The binder, a nanobody, covers a largely acidic surface of loops and helix on a phosphopantetheine attachment site protein from Streptosporangiales. All structures and effects described here are computational, so each outcome is a prediction and none comes from an assay.

Target sequence: MPEPATGVFTLEDLRSMLRVDDADELTESTVDKEFEYLGYDSLAKYELISQLVRRHGIQISEETMVHLHTPRQAIDHINSLLAAASDNAVRS

Starting nanobody: DVQLQASGGGSVQAGGSLRLSCVASQNISSFPAMGWYRQVPGSQRERVALITRRRTYYAGSVEGRFTISRDNAKNSIYLQMNNLKPEDSAVYYCRARLGRSYWGQGTQVTVSS

Folding the sequences together gives this model.
């Protein structure tokens, strides 16, 4: 499968950004569980944002991060930002 | 490094109780999460209970029967296991998350019918 121009972000991409032990707990059956249920706190979310900035050139505000309670919510938000960034790059 | 030592396993008849202990080598008040996991031979390790700074969580199969607790003064977490069933027989491990995961050695729980 070719690397997508839009950079679609998947559950597997999120799993690859986590440590191996942590990735095993993040599956389709837990994707709607709260981050705290999975053992992640605010600091873990912050570290995820730092990786996203480096990897994709996107930023997520602290106010937005407060409302991302589950991995699915984070994935969906990341995809909306990637879609917007790709759109800007084409039109700018 | 964080070192964890789990203890308190043993043999008990169905309906009985056991209390597992896990002692950490450093102050656990700074840990975002700690928990208990179990594994039977040939299966993947499964989470039984998790304790964070704010909440506790349980696997459905043990909810109402098991209680995880934390004693920061003793750098320990516990798993009180009541109304034990043969299905609860496994090696039990404690886990601490502090940037990475640290695992204790296993303690065997055997529940006879």
């Amino acid at each position: 499968m070719p690397e997508p121009a839009t950079g679609v972000f998947t559950l597997e991409d999120l799993r690859s950004m986590l440590r191996v032990d942590d990735a095993d707990e993040l599956t389709e059956s837990t994707v709607d569980k709260e981050f705290e249920y999975l053992g992640y706190d605010s600091l873990a979310k912050y570290e995820l944002i730092s990786q996203l900035v480096r990897r994709h050139g996107i930023q997520i505000s602290e106010e937005t991060m407060v409302h991302l309670h589950t991995p699915r919510q984070a994935i969906d938000h990341i995809n909306s930002l990637l879609a917007a960034a790709s759109d800007n790059a084409v039109r700018s | 490094d964080v070192q964890l030592q789990a203890s308190g396993g043993g043999s008990v008849q169905a309906g009985g109780s056991l209390r597992l202990s896990c002692v950490a080598s450093q102050n656990i008040s700074s840990f975002p999460a700690m928990g208990w996991y179990r594994q039977v031979p040939g299966s993947q390790r499964e989470r039984v209970a998790l304790i964070t700074r704010r909440r506790t969580y349980y696997a459905g199969s043990v909810e109402g029967r098991f209680t995880i607790s934390r004693d920061n003064a003793k750098n320990s977490i516990y798993l009180q296991m009541n109304n034990l069933k043969p299905e609860d027989s496994a090696v039990y491990y404690c886990r601490a998350r502090l940037g990475r995961s640290y695992w204790g050695q296993g303690t065997q729980v055997t529940v006879s019918s």

Residues are numbered sequentially along each chain, without an antibody numbering scheme. At the outset, binder CDR1 rests on target Gly39 and Asp41, CDR2 faces target Glu34, Glu36, Tyr37 and Asp41, and CDR3 reaches target Arg19, Asp22 and Glu25. Every substitution is made in the binder, and each candidate is compared with the working design, the best so far.

## Candidate 1

Under serine 29 to aspartate, threonine 52 to isoleucine, arginine 54 to aspartate and tyrosine 57 to phenylalanine, the predicted interaction is essentially undisturbed. In CDR2, Ile52 gives up a hydrogen bond to target Glu36 but packs more widely, reaching Gly39, Tyr40 and Asp41. Binder Asp54 loses the salt bridge to Glu36, while binder Arg55 gains one. Phe57 still lies against target Glu36 and Tyr37, and position 29 stays off the interface. Gains and losses may cancel, and the starting design is kept.

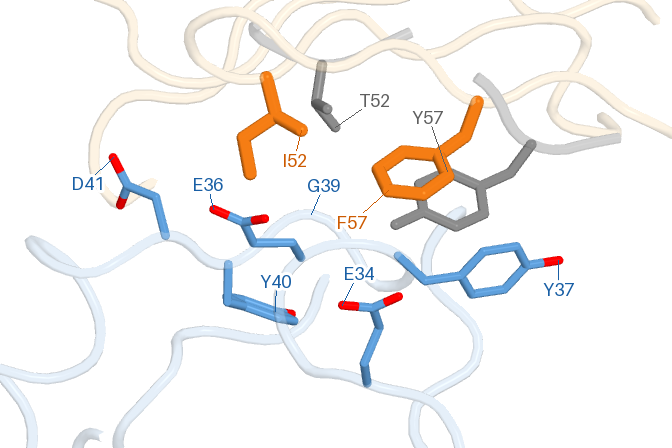
Threonine 52 to isoleucine and tyrosine 57 to phenylalanine near target Glu36, Tyr37 and Gly39, with old side chains gray, new ones orange and target residues blue. Throughout, dashed lines are the polar contacts of just the one model drawn; the text goes by what most predictions agree on, which may be fewer bonds.

## Candidate 2

Engagement of the target by the leucine 50 to asparagine variant is predicted to wane sharply. Leu50, in CDR2, only grazes target Glu36, Tyr37 and Gly39, yet the variant has no reliable bound arrangement. Such light contacts do not explain the effect, although the leucine may support the surrounding binding surface in a way a polar amide cannot.

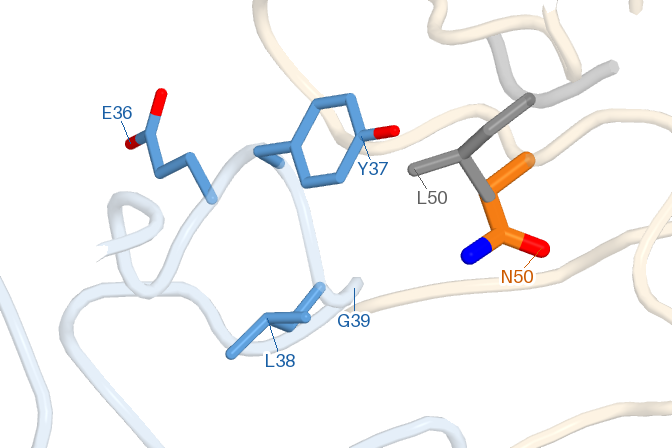
Leucine 50 to asparagine beside target Glu36, Tyr37, Leu38 and Gly39.

## Candidate 3

Proline 32 to alanine is evaluated for its predicted effect on binding, and the call is favorable. This CDR1 position packs against target Asp41 before and after. Elsewhere, binder Arg95 trades target Asp22 for Asp21, and the links from binder Tyr37 to target Glu25 and from binder Arg55 to target Glu34 disappear. The contacts offer no clear explanation, but removing the proline ring may let the loop settle better. Ala32 enters the working design.

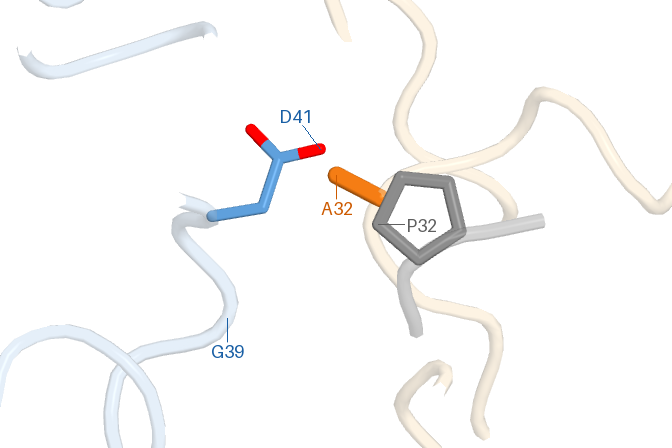
Proline 32 to alanine beside target Gly39 and Asp41.

## Candidate 4

Were the binder, now carrying Ala32, to take on leucine 50 to asparagine, the expected result would be a large loss of binding. The leucine again brushes target Glu36, Tyr37 and Gly39, and again its replacement leaves no dependable complex. The sensitivity therefore holds with either proline or alanine at position 32.

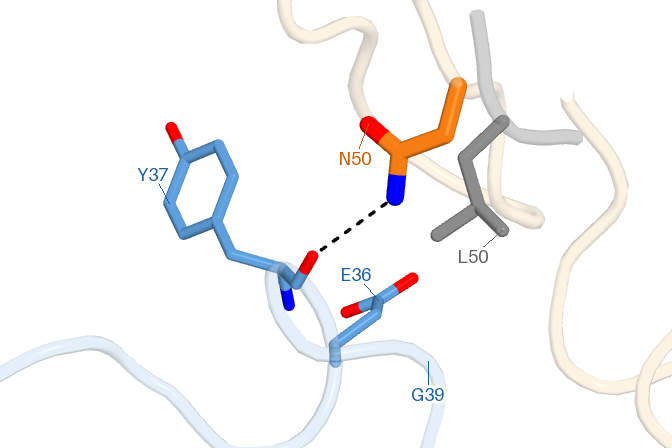
Leucine 50 to asparagine near target Glu36, Tyr37 and Gly39.

## Candidate 5

The predicted annotation for arginine 95 to valine is affinity-reducing. At the base of CDR3, Arg95 forms salt bridges with target Asp21 and Asp24, whereas the short, uncharged valine makes no lasting contact. Binder Arg55 regains target Glu34, but this does not compensate. The acidic loop appears to favor a long, positively charged partner, and Arg95 stays.

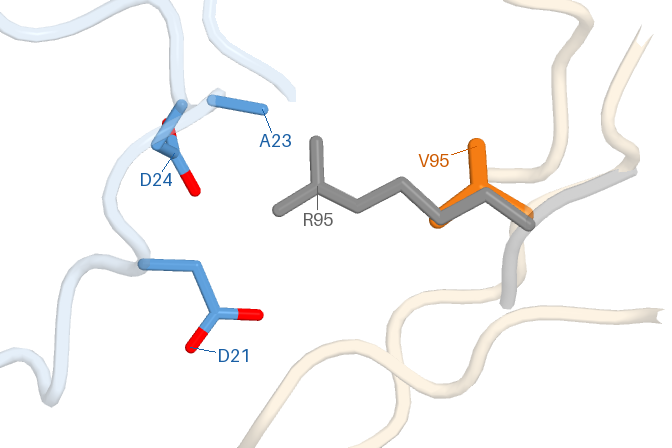
Arginine 95 to valine facing target Asp21, Ala23 and Asp24.

## Candidate 6

Due to alanine 33 to serine and arginine 55 to lysine, the modelled interaction is reinforced. Ser33, in CDR1, keeps the packing against target Gly39 and adds a hydrogen bond to its backbone. Glycine leaves the main chain exposed, which suits a small hydroxyl-bearing partner. In CDR2, Lys55 only skims target Glu34 and Glu36, where the arginine lay against Glu36. The new hydrogen bond is the likelier source of the gain, though neither substitution is tested alone. Both are carried forward.

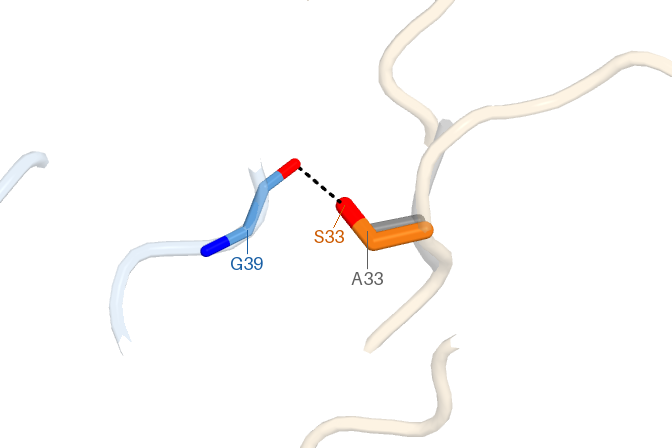
Alanine 33 to serine beside target Gly39.

## Candidate 7

Engagement by the threonine 52 to arginine variant is expected to fall steeply. Thr52 packs against target Glu36 and hydrogen-bonds to it, but with arginine the binder cannot be placed with confidence. Although the charge complements the nearby acids, the side chain is probably too long for a site that accommodated the more compact isoleucine.

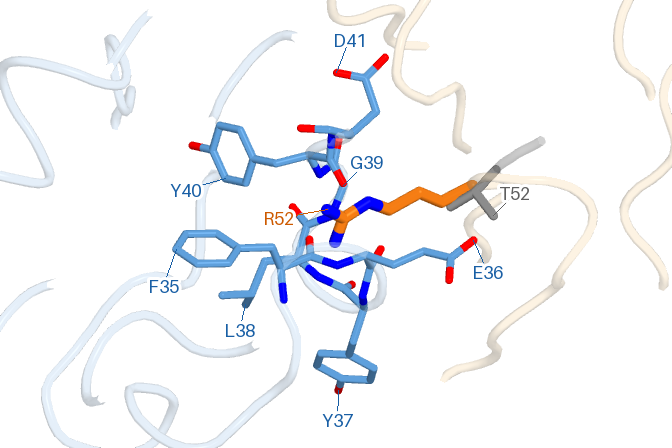
Threonine 52 to arginine, overlaid on the working design's pose, near target Glu36, Gly39, Tyr40 and Asp41.

## Candidate 8

Serine 33 to glutamate, threonine 52 to valine, tyrosine 57 to histidine and arginine 97 to tyrosine are evaluated together, and the computed call is strongly unfavorable. No credible complex emerges. The set removes the hydroxyls that bond to target Gly39 and Glu36, alters the ring lying on target Tyr37, and replaces the CDR3 arginine that pairs with target Asp24 and bonds to Tyr40. Glu33 also brings negative charge toward an acidic surface. The individual contributions cannot be separated.

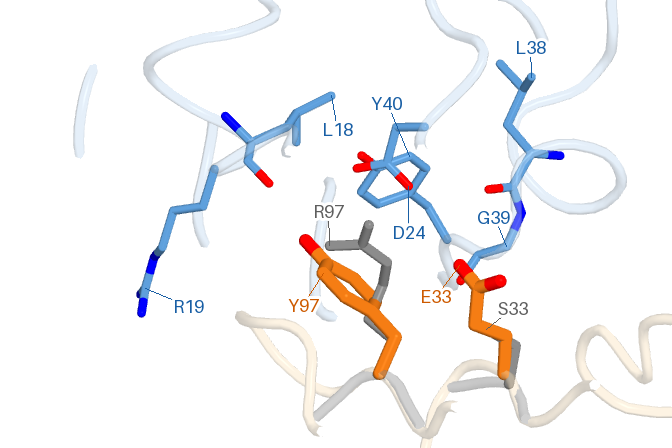
Arginine 97 to tyrosine and serine 33 to glutamate, overlaid on the working design's pose, near target Asp24, Gly39 and Tyr40.

## Candidate 9

Were the binder to adopt arginine 53 to lysine and leucine 98 to arginine, the predicted result would be little change in binding. Lys53, in CDR2, preserves the salt bridge to target Asp41, suggesting that either basic residue serves. Position 98, in CDR3, has no persistent target contact in either form. The working design is unchanged.

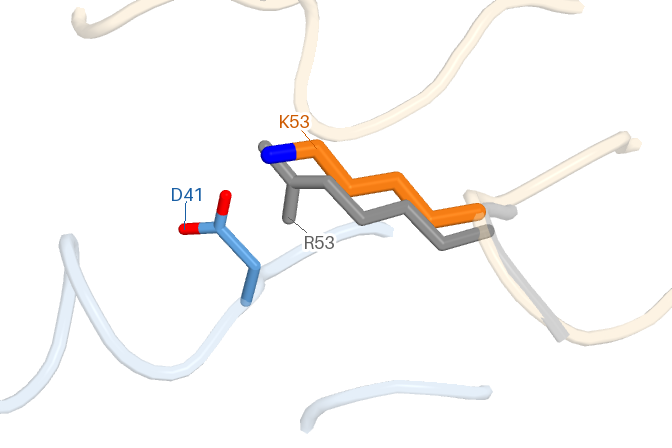
Arginine 53 to lysine beside target Asp41.

## Candidate 10

Arginine 54 to isoleucine with arginine 97 to isoleucine is annotated, by prediction, as affinity-reducing. Ile54 still touches target Glu36 but cannot form the salt bridge. Ile97 packs against target Gly39 and Tyr40, without the arginine's salt bridge to Asp24 or hydrogen bond to Tyr40, and binder Arg95 releases target Asp21. Added contacts from binder Leu50 and Tyr57 do not make up the difference. Since candidate 1 tolerated losing Arg54, position 97 is the stronger suspect.

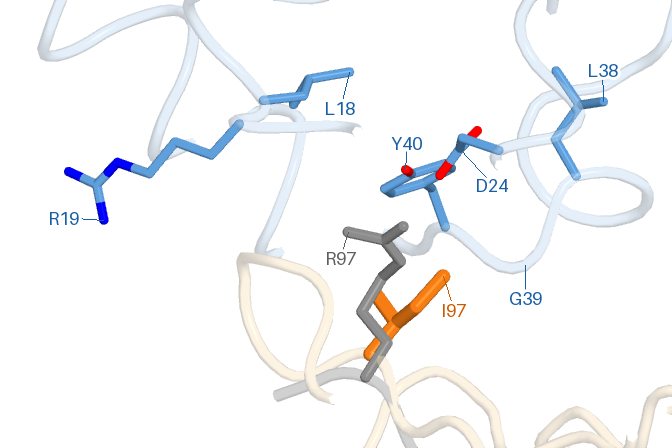
Arginine 97 to isoleucine near target Asp24, Gly39 and Tyr40.

## Candidate 11

Due to serine 33 to arginine, arginine 54 to lysine, arginine 97 to valine and arginine 100 to aspartate, the predicted interaction is severely undermined. The variant has no trustworthy binding mode. Arg33 puts a long side chain where serine fits closely against target Gly39, and Val97 cannot supply the polar bonds to target Asp24 and Tyr40. Either could be responsible. Lys54 retains its charge, and Arg100 was only marginally in contact with target Arg19.

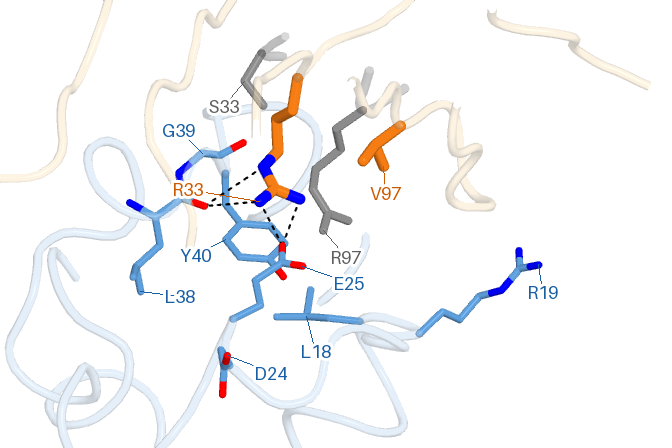
Serine 33 to arginine and arginine 97 to valine near target Asp24, Gly39 and Tyr40.

## Candidate 12

With lysine 55 to arginine, threonine 56 to isoleucine, leucine 98 to arginine and serine 101 to glycine, modelled engagement persists about unchanged. Arg55 packs against target Glu36 and forms a salt bridge with it, to no evident net benefit. Positions 56 and 98 hold no stable contact, and position 101 remains at the fringe of target Asp21. This tolerance of Arg55 supports Ser33 as the source of the gain in candidate 6. None of the substitutions is retained.

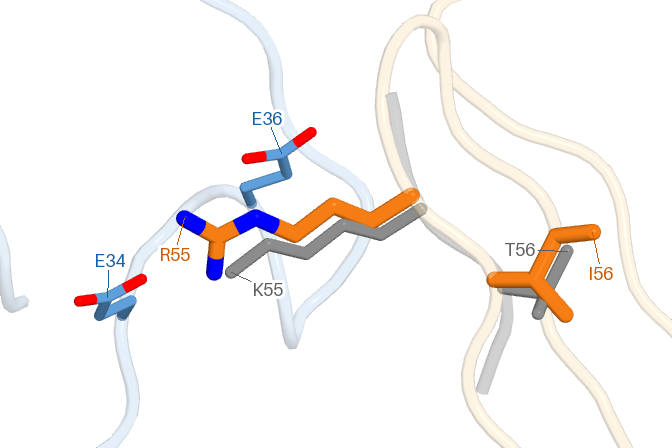
Lysine 55 to arginine and threonine 56 to isoleucine near target Glu34 and Glu36.

## Candidate 13

Leucine 50 to phenylalanine and serine 101 to proline are evaluated as a pair, and the predicted call is unfavorable. Phe50 presses on target Leu38 and Gly39, Pro101 presses on target Asp21, and binder Arg97 gains a hydrogen bond to the backbone of target Leu18. These closer contacts do not account for the decline. The aromatic ring may crowd the interface, or the proline may constrain CDR3.

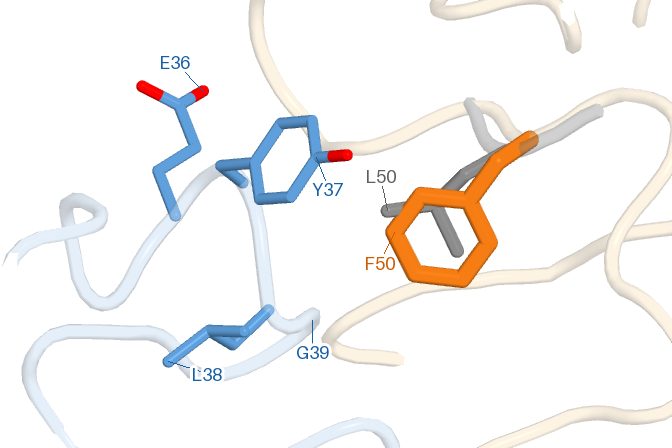
Leucine 50 to phenylalanine beside target Tyr37, Leu38 and Gly39.

## Candidate 14

Were the binder to take on serine 33 to threonine, threonine 52 to alanine, arginine 53 to lysine and arginine 54 to serine, a loss of binding would be expected. Thr33 and Ala52 keep their packing but lose the hydrogen bonds to target Gly39 and Glu36, respectively. Ser54 leaves Glu36, and both Lys53 and binder Ala32 disengage from target Asp41. Binder Tyr57 gains a hydrogen bond to Glu36, but the combined loss of polar contacts probably outweighs it.

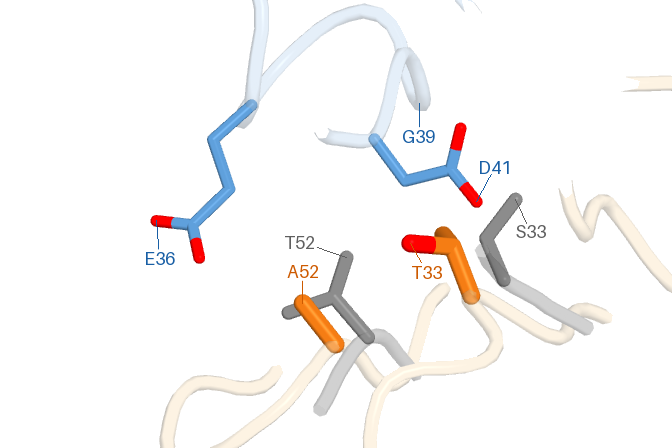
Serine 33 to threonine and threonine 52 to alanine near target Glu36, Gly39 and Asp41.

## Candidate 15

The computed annotation for serine 33 to arginine with arginine 100 to valine is strongly affinity-reducing. No convincing complex forms, even though binder Arg97 is retained this time. Arg100 has only a glancing contact with target Arg19, so the more plausible cause is bulk at position 33, against target Gly39. That reading fits the glutamate and earlier arginine variants, though none isolates the position.

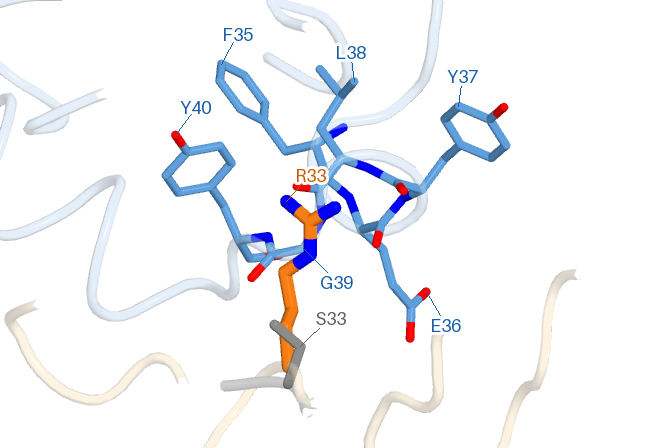
Serine 33 to arginine, overlaid on the working design's pose, near target Leu38, Gly39 and Tyr40.

## Candidate 16

Due to arginine 53 to lysine, leucine 98 to arginine, glycine 99 to leucine and serine 101 to alanine, the predicted interaction is reinforced. Where Gly99 had no consistent contact, Leu99 packs against target Leu43 and Glu47, extending the CDR3 footprint onto a helix. Lys53 keeps the salt bridge to target Asp41, Arg98 and Ala101 lightly touch target Leu43 and Asp21, respectively, and binder Arg97 adds a hydrogen bond to the target Leu18 backbone. Because Lys53 and Arg98 were neutral in candidate 9, the nonpolar packing of Leu99 is the likeliest contributor, though it is not isolated. All four substitutions join the working design.

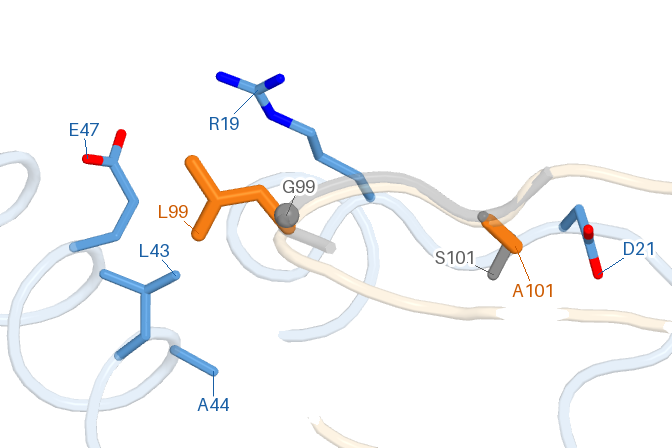
Glycine 99 to leucine and serine 101 to alanine near target Asp21, Leu43 and Glu47.

## Candidate 17

Engagement by the variant with lysine 55 to glycine and leucine 99 to arginine is predicted to wane. Arg99 forms a salt bridge with target Glu47, but gives up the packing on Leu43 and approaches the like-charged target Arg19. Gly55 retains little contact with target Glu36. Binder Tyr57 and Arg97 gain hydrogen bonds to target Glu36 and the Arg19 backbone, respectively, while Arg97 loses its bond to target Tyr40. The mixed charges around position 99 may suit a nonpolar residue better.

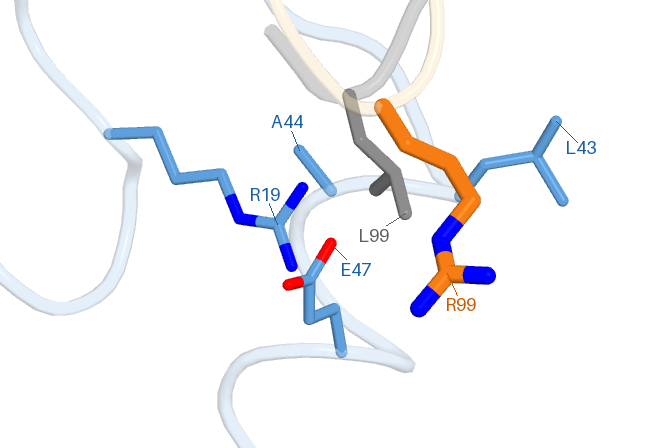
Leucine 99 to arginine among target Arg19, Leu43, Ala44 and Glu47.

## Candidate 18

Leucine 50 to methionine and lysine 55 to glutamate are evaluated together, and the modelled call is unfavorable. Met50 packs against target Tyr37 and Gly39, but Glu55 is left at the edge of target Glu36, and binder Tyr57 loses its packing on that residue. Repulsion between the glutamates is a reasonable explanation, although a cost from replacing Leu50 is also possible.

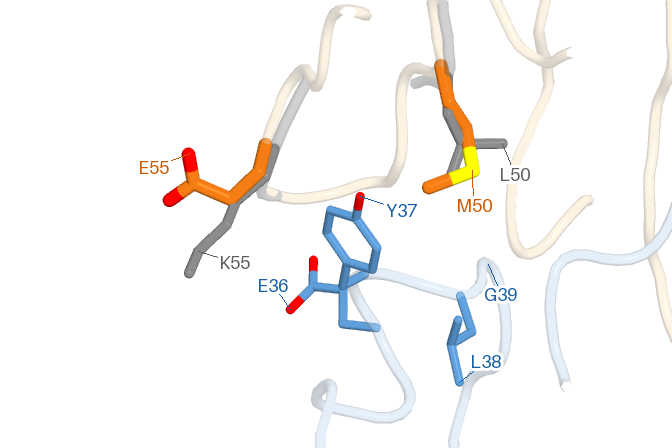
Leucine 50 to methionine and lysine 55 to glutamate near target Glu36, Tyr37 and Gly39.

## The resulting design

Candidate 16 is the best overall, with a confidently modelled interface and far better predicted binding than the start. It carries Ala32, Ser33, Lys53, Lys55, Arg98, Leu99 and Ala101.

Final nanobody: DVQLQASGGGSVQAGGSLRLSCVASQNISSFASMGWYRQVPGSQRERVALITKRKTYYAGSVEGRFTISRDNAKNSIYLQMNNLKPEDSAVYYCRARRLRAYWGQGTQVTVSS

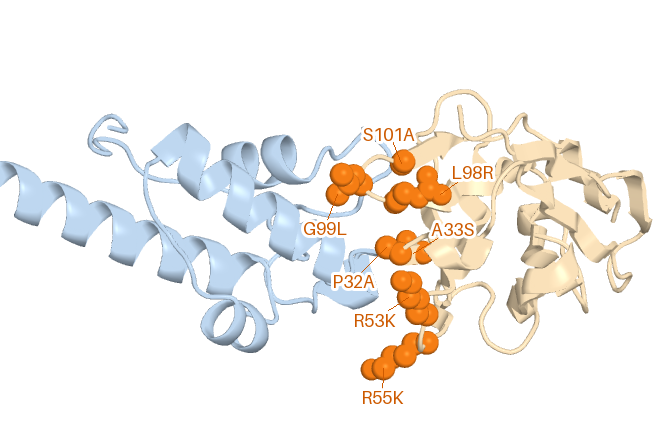
The final complex, with the target pale blue, the binder pale orange and the side chains that differ from the start as orange spheres.

## What the target favors

The predictions favor compact binder residues at the center of the interface: alanine over proline at 32, serine at 33 against the target Gly39 backbone, and threonine at 52 against target Glu36, with isoleucine tolerated in one combination. They favor leucine at 50 despite its light contacts, and an aromatic ring at 57 accompanies every improvement.

Positive charge is favored where it meets a target acid: Arg95 at Asp21 and Asp24, Arg97 at Asp24 with further bonds to Tyr40 and Leu18, and lysine or arginine at 53 and 55, near Asp41 and Glu36, respectively. Leucine at 99 appears to suit the helical patch at target Leu43 and Glu47.

The predictions argue against long side chains at binder positions 33 and 52, asparagine at 50, and uncharged replacements at 95 and 97. More tentatively, they disfavor an acid at 55 and an arginine at 99, where it approaches target Arg19.